Student: What is the starting design, and how does it sit on the target, an Lrp/AsnC ligand binding domain-containing protein from Bacteroidota?

Target: MENSFFCNIKLKQHDKKIGHRFVEDILNIDEVVECYHISGDYDFILKVYAKDMKHYQDFVFNKLGSVESIGSTQYFCNGRNKKYA

Starting antibody Fv: VH: QVQLQESGGDLVKPGGSLRLSCAASGFTFRKFDMNWVRQAPGKGLEWLSSINGFSGITNYADSVKGRFTISRDNAKNSLYLQMNSLRAEDTAVYYCARALSVPGKRYPPDYWGQGTLVTVSS VL: QSALTQPPSASGSPGQSVTISCTGTSSDIGDNDYVSWYQQHPGKAPKLMIYEVDTRFSGVPDRFSGSKSGNTASLTVSGLQAEDEADYFCSSILPNGRVVFGGGTKLTVL

Predicted starting complex, target first:
Amino acid sequence: MENSFFCNIKLKQHDKKIGHRFVEDILNIDEVVECYHISGDYDFILKVYAKDMKHYQDFVFNKLGSVESIGSTQYFCNGRNKKYA
Amino acid sequence: QVQLQESGGDLVKPGGSLRLSCAASGFTFRKFDMNWVRQAPGKGLEWLSSINGFSGITNYADSVKGRFTISRDNAKNSLYLQMNSLRAEDTAVYYCARALSVPGKRYPPDYWGQGTLVTVSS
Amino acid sequence: QSALTQPPSASGSPGQSVTISCTGTSSDIGDNDYVSWYQQHPGKAPKLMIYEVDTRFSGVPDRFSGSKSGNTASLTVSGLQAEDEADYFCSSILPNGRVVFGGGTKLTVL
Repeated sequence: MENSFFCNIKLKQHDKKIGHRFVEDILNIDEVVECYHISGDYDFILKVYAKDMKHYQDFVFNKLGSVESIGSTQYFCNGRNKKYA
Repeated sequence: QVQLQESGGDLVKPGGSLRLSCAASGFTFRKFDMNWVRQAPGKGLEWLSSINGFSGITNYADSVKGRFTISRDNAKNSLYLQMNSLRAEDTAVYYCARALSVPGKRYPPDYWGQGTLVTVSS
Repeated sequence: QSALTQPPSASGSPGQSVTISCTGTSSDIGDNDYVSWYQQHPGKAPKLMIYEVDTRFSGVPDRFSGSKSGNTASLTVSGLQAEDEADYFCSSILPNGRVVFGGGTKLTVL
């Protein structure tokens, strides 16, 4: 699970059509490995695979940031600490 | 645009075998669930099988379990249905269809191919 | 596996509304929100119209609406037009991941 990142996604609205559009868009982004529907403060969790932190940051700003349906995100890093690598 | 194209439908004798293919384009194939659904002439729709995009887990209708095998080749953007021990009642148009793959939700088949005809007759 | 029951036919005049029913068990419909409706014109593949009971798929006109009550889902087509003449199938996705279809309803526009 090195270089795996997890993103909590909250959509702009709780709307099934918006959710469907989000999933369609996100599944077509290469870095997104899996998309899980959840309940609670967030609507989805993304498992994201990136080569390194720079590629992850590029994904966040350029690809995830262009997904219109997203209201807010919360990120979790599951990669190795650079001191150990 | 999402496109699905079935091929491999043919006339076969009872007890025979046939392999159907479905070529996909316009979406990241490996990330989507895929389904086979058939429709006998003048009849309704019958779901046959699915294969999950992330896990590769398969599921089958009881009518075809043990005789049909769904598979996919993600490098070729292709879905397959291996049909063995064919019977007259397997005569139908066979459709492939994709579905969004999201654990925690159950999305229906949304985009379908135009189908390929399988005729099983002596 | 459960079969969904639909009337074999329905009809209406242009501009009228028609409702097609789809009845199953509690696992098919009553306790299951993963209910869909498909339209199929002759010689064509099915087209997804409604999913999750009442949500229109992309490009579907708002004169198509879905609902459910108890173990019965309903598709309502308002403002009937000639192109609405087609077969309509309900479907549900069971908790075990299997998909079931109704027998279909032929809608005739008079």

Tutor: Every structure and binding outcome here comes from prediction, not measurement. Numbering runs sequentially along each chain.

In heavy-chain CDR-H3, Leu100 rests on the target's helical His20, Val23, Glu24 and Leu27, Arg98 pairs with target Glu24, and Val102 and Pro103 meet a strand around target Tyr36. Heavy-chain Lys31 and Phe32 cover target Leu27, while heavy-chain Phe54 lies on target Val33 and Glu34. Light-chain CDR-L2 faces target Lys16, Lys17 and His20.

Student: Does heavy-chain Lys31→Val + Leu100→Gln bind more poorly than the starting design, as my colleague thinks?

Tutor: Yes, predicted binding is far weaker. Lys31 originally hydrogen-bonds to the backbone of target Leu27, Ile29 and Val32, which valine's side chain cannot do, and glutamine puts a polar group where Leu100 covers the helix. Either could matter, but the variant cannot be placed reliably, so its contacts are unknown.

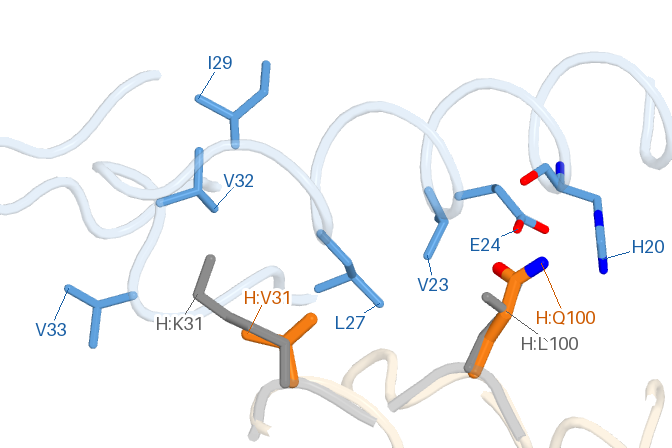
Heavy-chain Lys31→Val + Leu100→Gln overlaid on the earlier pose, with old side chains gray, new ones orange and target residues, including Val23, Leu27 and Val32, blue. These views use one predicted model apiece and draw its polar contacts as dashes; the text counts only contacts that most of the models share.

Student: What's the verdict on heavy-chain Val102→Asn + light-chain Tyr51→Leu?

Tutor: Unfavorable, with much weaker predicted binding. Val102 nestles among target Val23, Cys35, Tyr36, His37 and Phe44, while Tyr51 touches target His20 and hydrogen-bonds to the Lys16 backbone. Burying an amide or removing the hydroxyl could be costly, though no dependable pose emerges to check this.

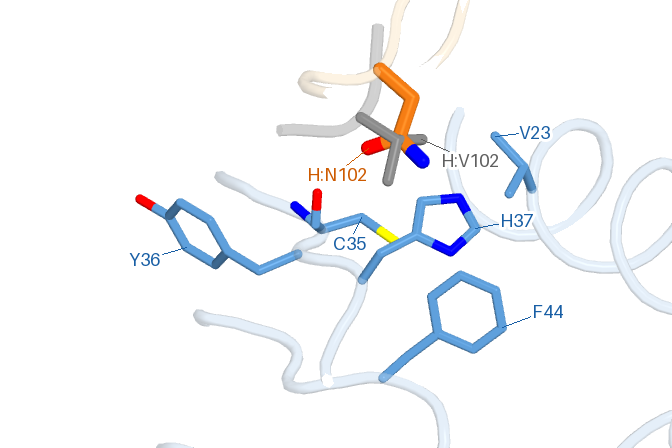
Heavy-chain Val102→Asn with target Val23, Cys35, Tyr36, His37 and Phe44.

Student: True or false: heavy-chain Gly104→Asn would cost some binding.

Tutor: False; predicted binding is retained. Glycine only grazes target His37, whereas asparagine rests against it and hydrogen-bonds to its backbone. However, heavy-chain Pro103 loses its backbone bond to His37 and heavy-chain Val102 leaves target Phe44, perhaps cancelling the gain. The mutation is not kept.

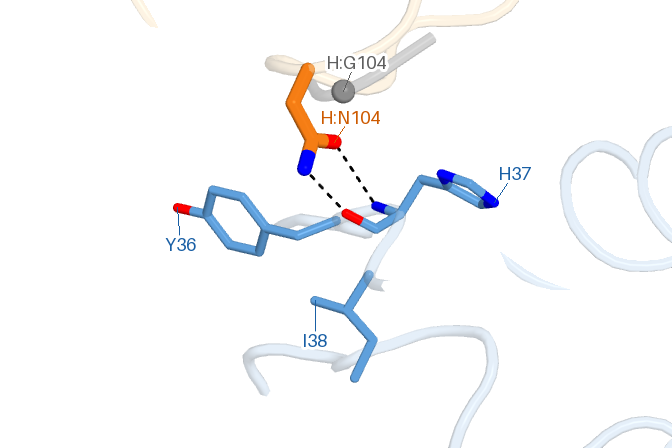
Heavy-chain Gly104→Asn with target Tyr36, His37 and Ile38.

Student: True or false: light-chain Thr55→Pro would favor binding.

Tutor: True, as modelled, and this design becomes the parent sequence. Threonine touches target Lys16 and Lys17; proline here touches just Lys16, while heavy-chain Tyr107 gains contact with target Val23. Proline may steady CDR-L2, although the local contacts offer no clear explanation.

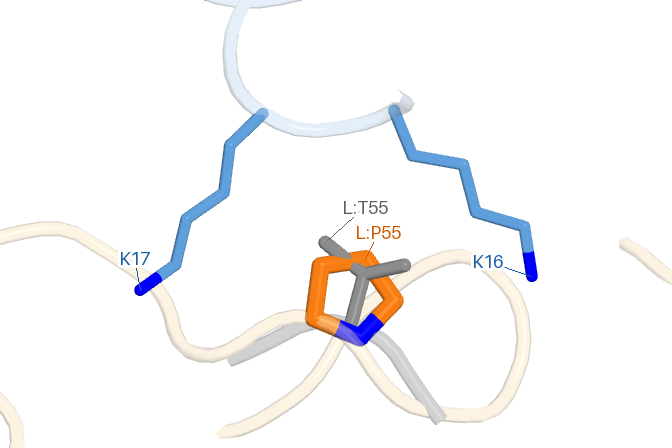
Light-chain Thr55→Pro with target Lys16 and Lys17.

Student: Would you call heavy-chain Arg98→Lys a stronger or weaker binder?

Tutor: Neither; it is predicted to match the parent sequence, which stays. Arginine's salt bridge to target Glu24 disappears, and lysine finds no lasting partner. That bridge therefore seems dispensable here.

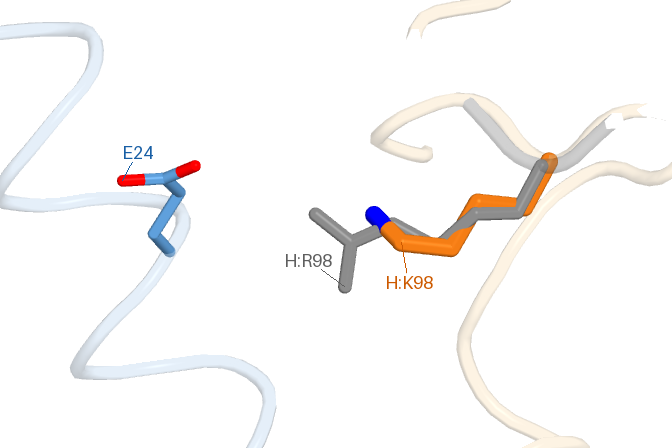
Heavy-chain Arg98→Lys with target Glu24.

Student: How does light-chain Asn32→His alter the interaction?

Tutor: It leaves the computed interaction essentially unaltered. Neither residue at this CDR-L1 position keeps contact with the target, which probably explains the indifference. Asn32 stays.

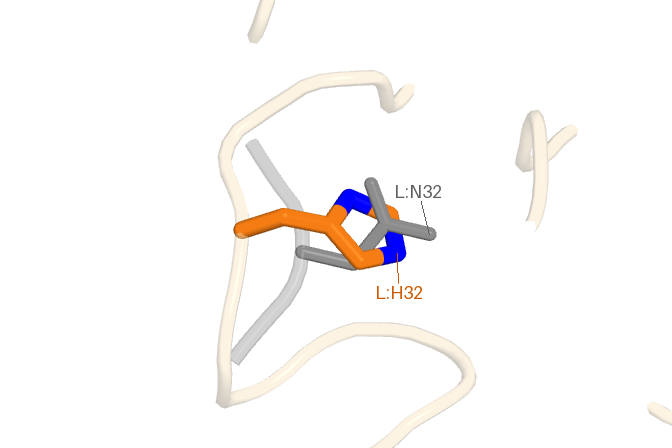
Light-chain Asn32→His, with no target residue near enough to draw.

Student: My colleague expects heavy-chain Pro103→Tyr to bind more poorly than the parent sequence. Do you agree?

Tutor: No, it is predicted to bind more strongly, and it is carried forward. Proline lies against target Tyr36 and makes a backbone-to-backbone hydrogen bond with His37. Tyrosine keeps both, adding packing against target Glu34 and a backbone bond with Cys35. Unlike proline, it has a backbone NH to donate, which plausibly suits pairing with this strand.

Elsewhere, heavy-chain Phe54 reaches target Leu27 and Cys35, heavy-chain Arg30 forms a salt bridge with target Asp30, and heavy-chain Asp110 no longer sits near the like charge of target Glu24.

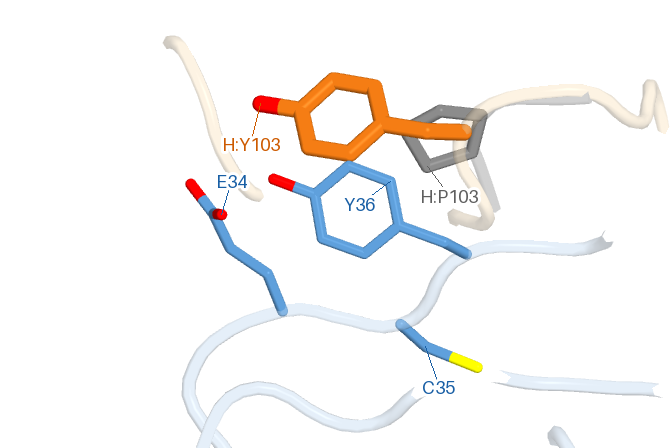
Heavy-chain Pro103→Tyr with target Glu34, Cys35 and Tyr36.

Student: What's the verdict on heavy-chain Leu100→Val?

Tutor: Unfavorable, with weaker predicted binding, so leucine stays. Valine still meets target His20, Val23 and Glu24 but misses Leu27, and heavy-chain Val102 loses target Val23. Both side chains are hydrophobic, so leucine's longer reach along the helix appears to matter.

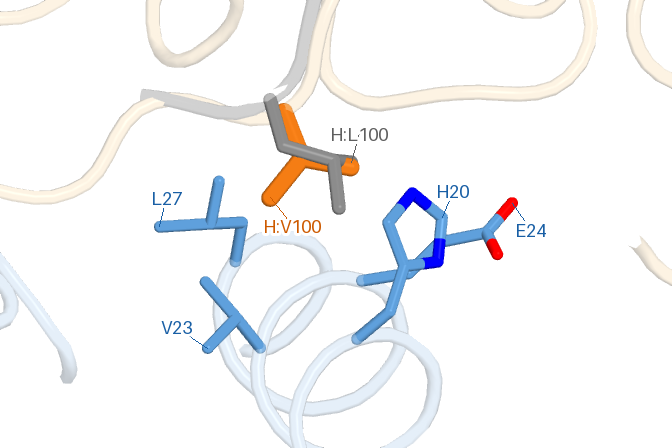
Heavy-chain Leu100→Val with target His20, Val23, Glu24 and Leu27.

Student: True or false: heavy-chain Lys31→Asn would sacrifice some binding.

Tutor: False; modelled binding holds about level. In the current parent sequence, lysine hydrogen-bonds to the backbone of target Ile29, Asp30 and Val32. Asparagine bonds to that of Leu27 and Val32, and both pack against Leu27. Heavy-chain Arg30 also trades its salt bridge with target Asp30 for a bond to that residue's backbone. A neutral donor apparently serves as well as a charged one, and the parent sequence stands.

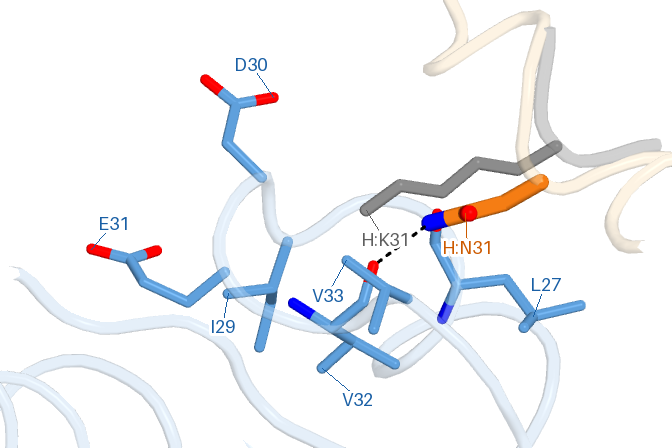
Heavy-chain Lys31→Asn with target Leu27, Ile29, Asp30 and Val32.

Student: True or false: with heavy-chain Tyr103 now beside it, Gly104→Asn would favor binding.

Tutor: False; predicted binding is about the same, so glycine stays. Asparagine again turns a glancing contact with target His37 into packing and a bond to its backbone. Nothing is lost elsewhere this time, so the contacts don't explain the lack of gain.

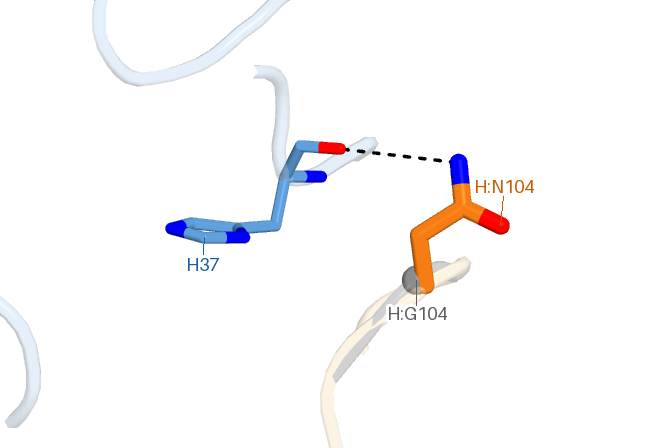
Heavy-chain Gly104→Asn with target His37.

Student: Would heavy-chain Lys31→Phe + Phe54→Arg make a stronger or weaker binder?

Tutor: Far weaker, by prediction. Phe31 lies against target Leu27, Val32 and Val33 but lacks lysine's hydrogen bonds. Arg54 merely brushes target Val33, where the ring covers Leu27, Val33, Glu34 and Cys35. The bridge from heavy-chain Arg30 to target Asp30 also goes. Lost bonding and lost packing may both contribute.

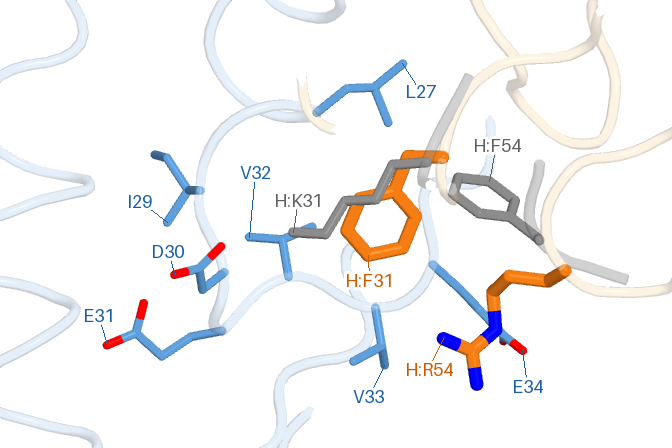
Heavy-chain Lys31→Phe + Phe54→Arg with target Leu27, Asp30, Val32, Val33 and Glu34.

Student: Tell me how heavy-chain Lys31→Trp + Leu100→Tyr alters the interaction.

Tutor: The computed interaction is greatly diminished. Tryptophan touches target Ile26, Leu27, Val32 and Cys35 but gives up lysine's bonds to the loop backbone. Tyrosine meets the same helical residues as leucine. Meanwhile, heavy-chain Phe54 loses target Leu27 and Cys35, and heavy-chain Arg30 loses its bridge. The larger rings may crowd their neighbors, though neither can be blamed alone.

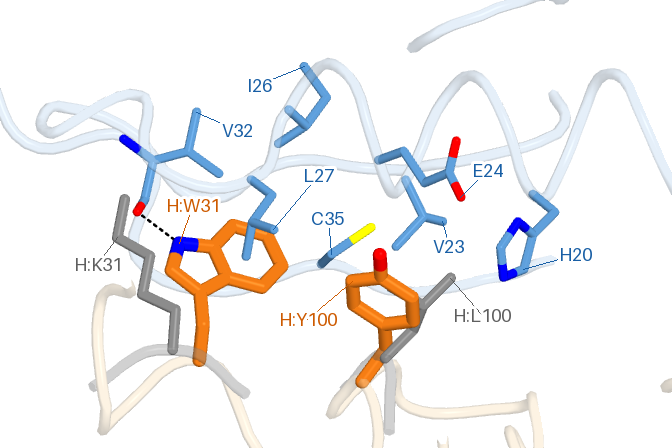
Heavy-chain Lys31→Trp + Leu100→Tyr with target His20, Val23, Ile26, Leu27 and Cys35.

Student: My colleague thinks heavy-chain Arg98→Lys + light-chain Asp54→Pro binds less well than the parent sequence. What is your opinion?

Tutor: The prediction agrees, and the drop is large. Arg98's salt bridge to target Glu24 and Asp54's to target Lys16 both vanish, and neither replacement holds a contact. Since Arg98→Lys alone is tolerated in an earlier parent sequence, suspicion falls on Asp54→Pro, through lost charge or altered loop shape, or on losing both bridges together.

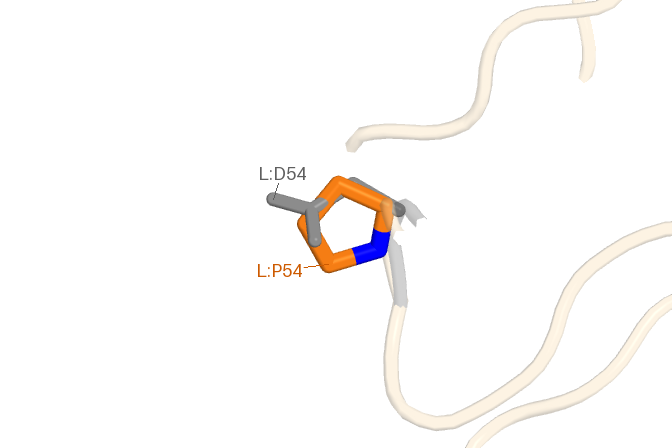
Light-chain Asp54→Pro, with the old binder overlaid on the new pose and no target residue near enough to draw.

Student: What's the verdict on heavy-chain Ser101→Ala?

Tutor: Neutral, with predicted binding about unchanged. Serine skims target Val23 and Leu27, and alanine does likewise while also grazing Cys35. The hydroxyl seems to contribute little, but serine remains.

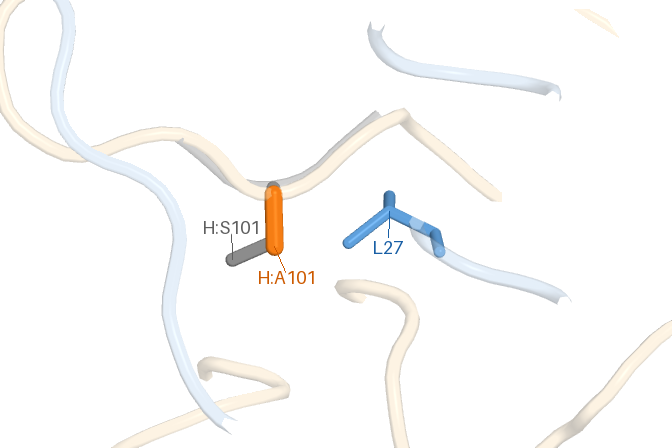
Heavy-chain Ser101→Ala with target Leu27.

Student: True or false: light-chain Phe57→Ile would cost some binding.

Tutor: False; binding is expected to hold. The ring rests on target His20, which isoleucine scarcely reaches, and heavy-chain Arg30 loses its bridge to target Asp30. Neither contact appears essential, and the parent sequence is unchanged.

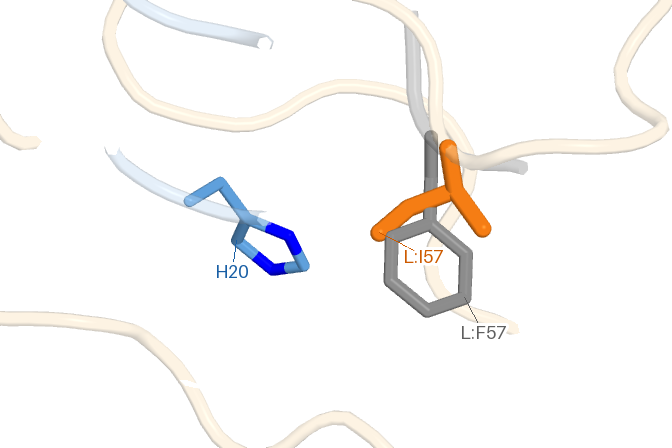
Light-chain Phe57→Ile with target His20.

Student: True or false: heavy-chain Lys31→Asn + Gly104→Asn would favor binding over the parent sequence.

Tutor: True; predicted binding improves, and both mutations are kept. Asn31 replaces lysine's loop bonds with bonds to the backbone of target Leu27 and Val32. Asn104 packs against target His37, which glycine hardly meets, and bonds to its backbone. Each alone is neutral in the same parent sequence, so the gain belongs to the pair. Small benefits may add up, but the contacts largely repeat those of the single mutations and don't settle why.

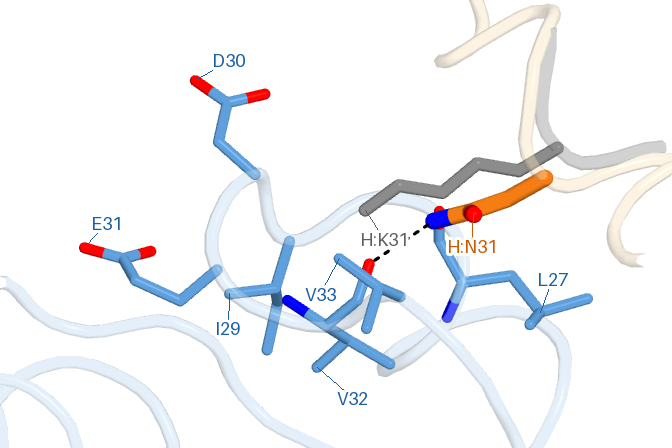
Heavy-chain Lys31→Asn with target Leu27, Ile29, Asp30 and Val32.

Student: With heavy-chain Thr28→His, is the binder stronger or weaker?

Tutor: Neither; predicted binding is comparable, and threonine stays. Histidine keeps the packing and the bond from its own backbone to target Asn28, loses threonine's bond to the Asn28 backbone, and adds contact with target Asp30. The exchange looks roughly even.

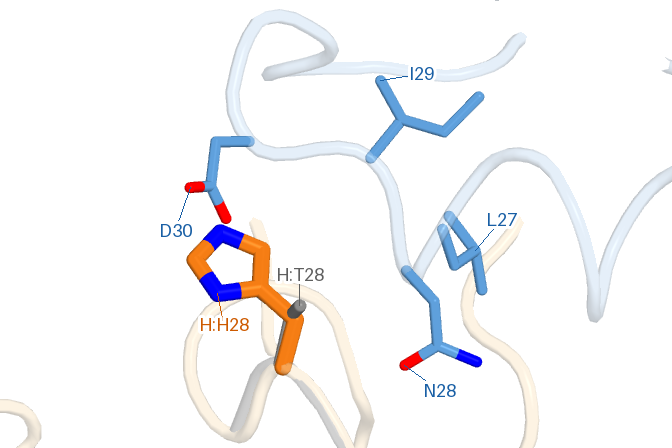
Heavy-chain Thr28→His with target Leu27, Asn28, Ile29 and Asp30.

Student: Which design comes out best overall?

Tutor: The one with heavy-chain Lys31→Asn + Pro103→Tyr + Gly104→Asn and light-chain Thr55→Pro. It is predicted to bind far better than the starting design, with a confidently modelled interface.

Its sequence: VH: QVQLQESGGDLVKPGGSLRLSCAASGFTFRNFDMNWVRQAPGKGLEWLSSINGFSGITNYADSVKGRFTISRDNAKNSLYLQMNSLRAEDTAVYYCARALSVYNKRYPPDYWGQGTLVTVSS VL: QSALTQPPSASGSPGQSVTISCTGTSSDIGDNDYVSWYQQHPGKAPKLMIYEVDPRFSGVPDRFSGSKSGNTASLTVSGLQAEDEADYFCSSILPNGRVVFGGGTKLTVL

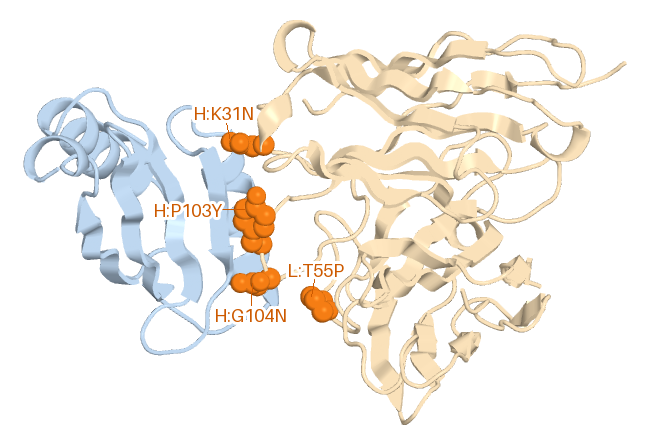
The whole final complex, with the target pale blue, the binder pale orange and side chains that differ from the start as orange spheres.

Student: So what does this target want from a binder?

Tutor: The predictions favor a hydrophobic center bordered by hydrogen bonds to the target's backbone. On the heavy chain, that means leucine at 100 to span the helix and probably nonpolar Val102 and Phe54 against the strand, though those are changed only in pairs. Tyrosine is preferred to proline at 103, where it pairs with target Cys35 and His37, and asparagines at 31 and 104 help together. On the light chain, the predictions favor Pro55 and probably an acidic Asp54 facing target Lys16.

Heavy-chain positions 28, 98 and 101 and light-chain positions 32 and 57 each tolerate the single mutation tried. The predictions argue against shortening heavy-chain Leu100, and against combinations that put polar groups in the hydrophobic center, replace the backbone-bonding side chain at heavy-chain 31 with a hydrophobic one, or remove the salt bridges to target Lys16 and Glu24 together.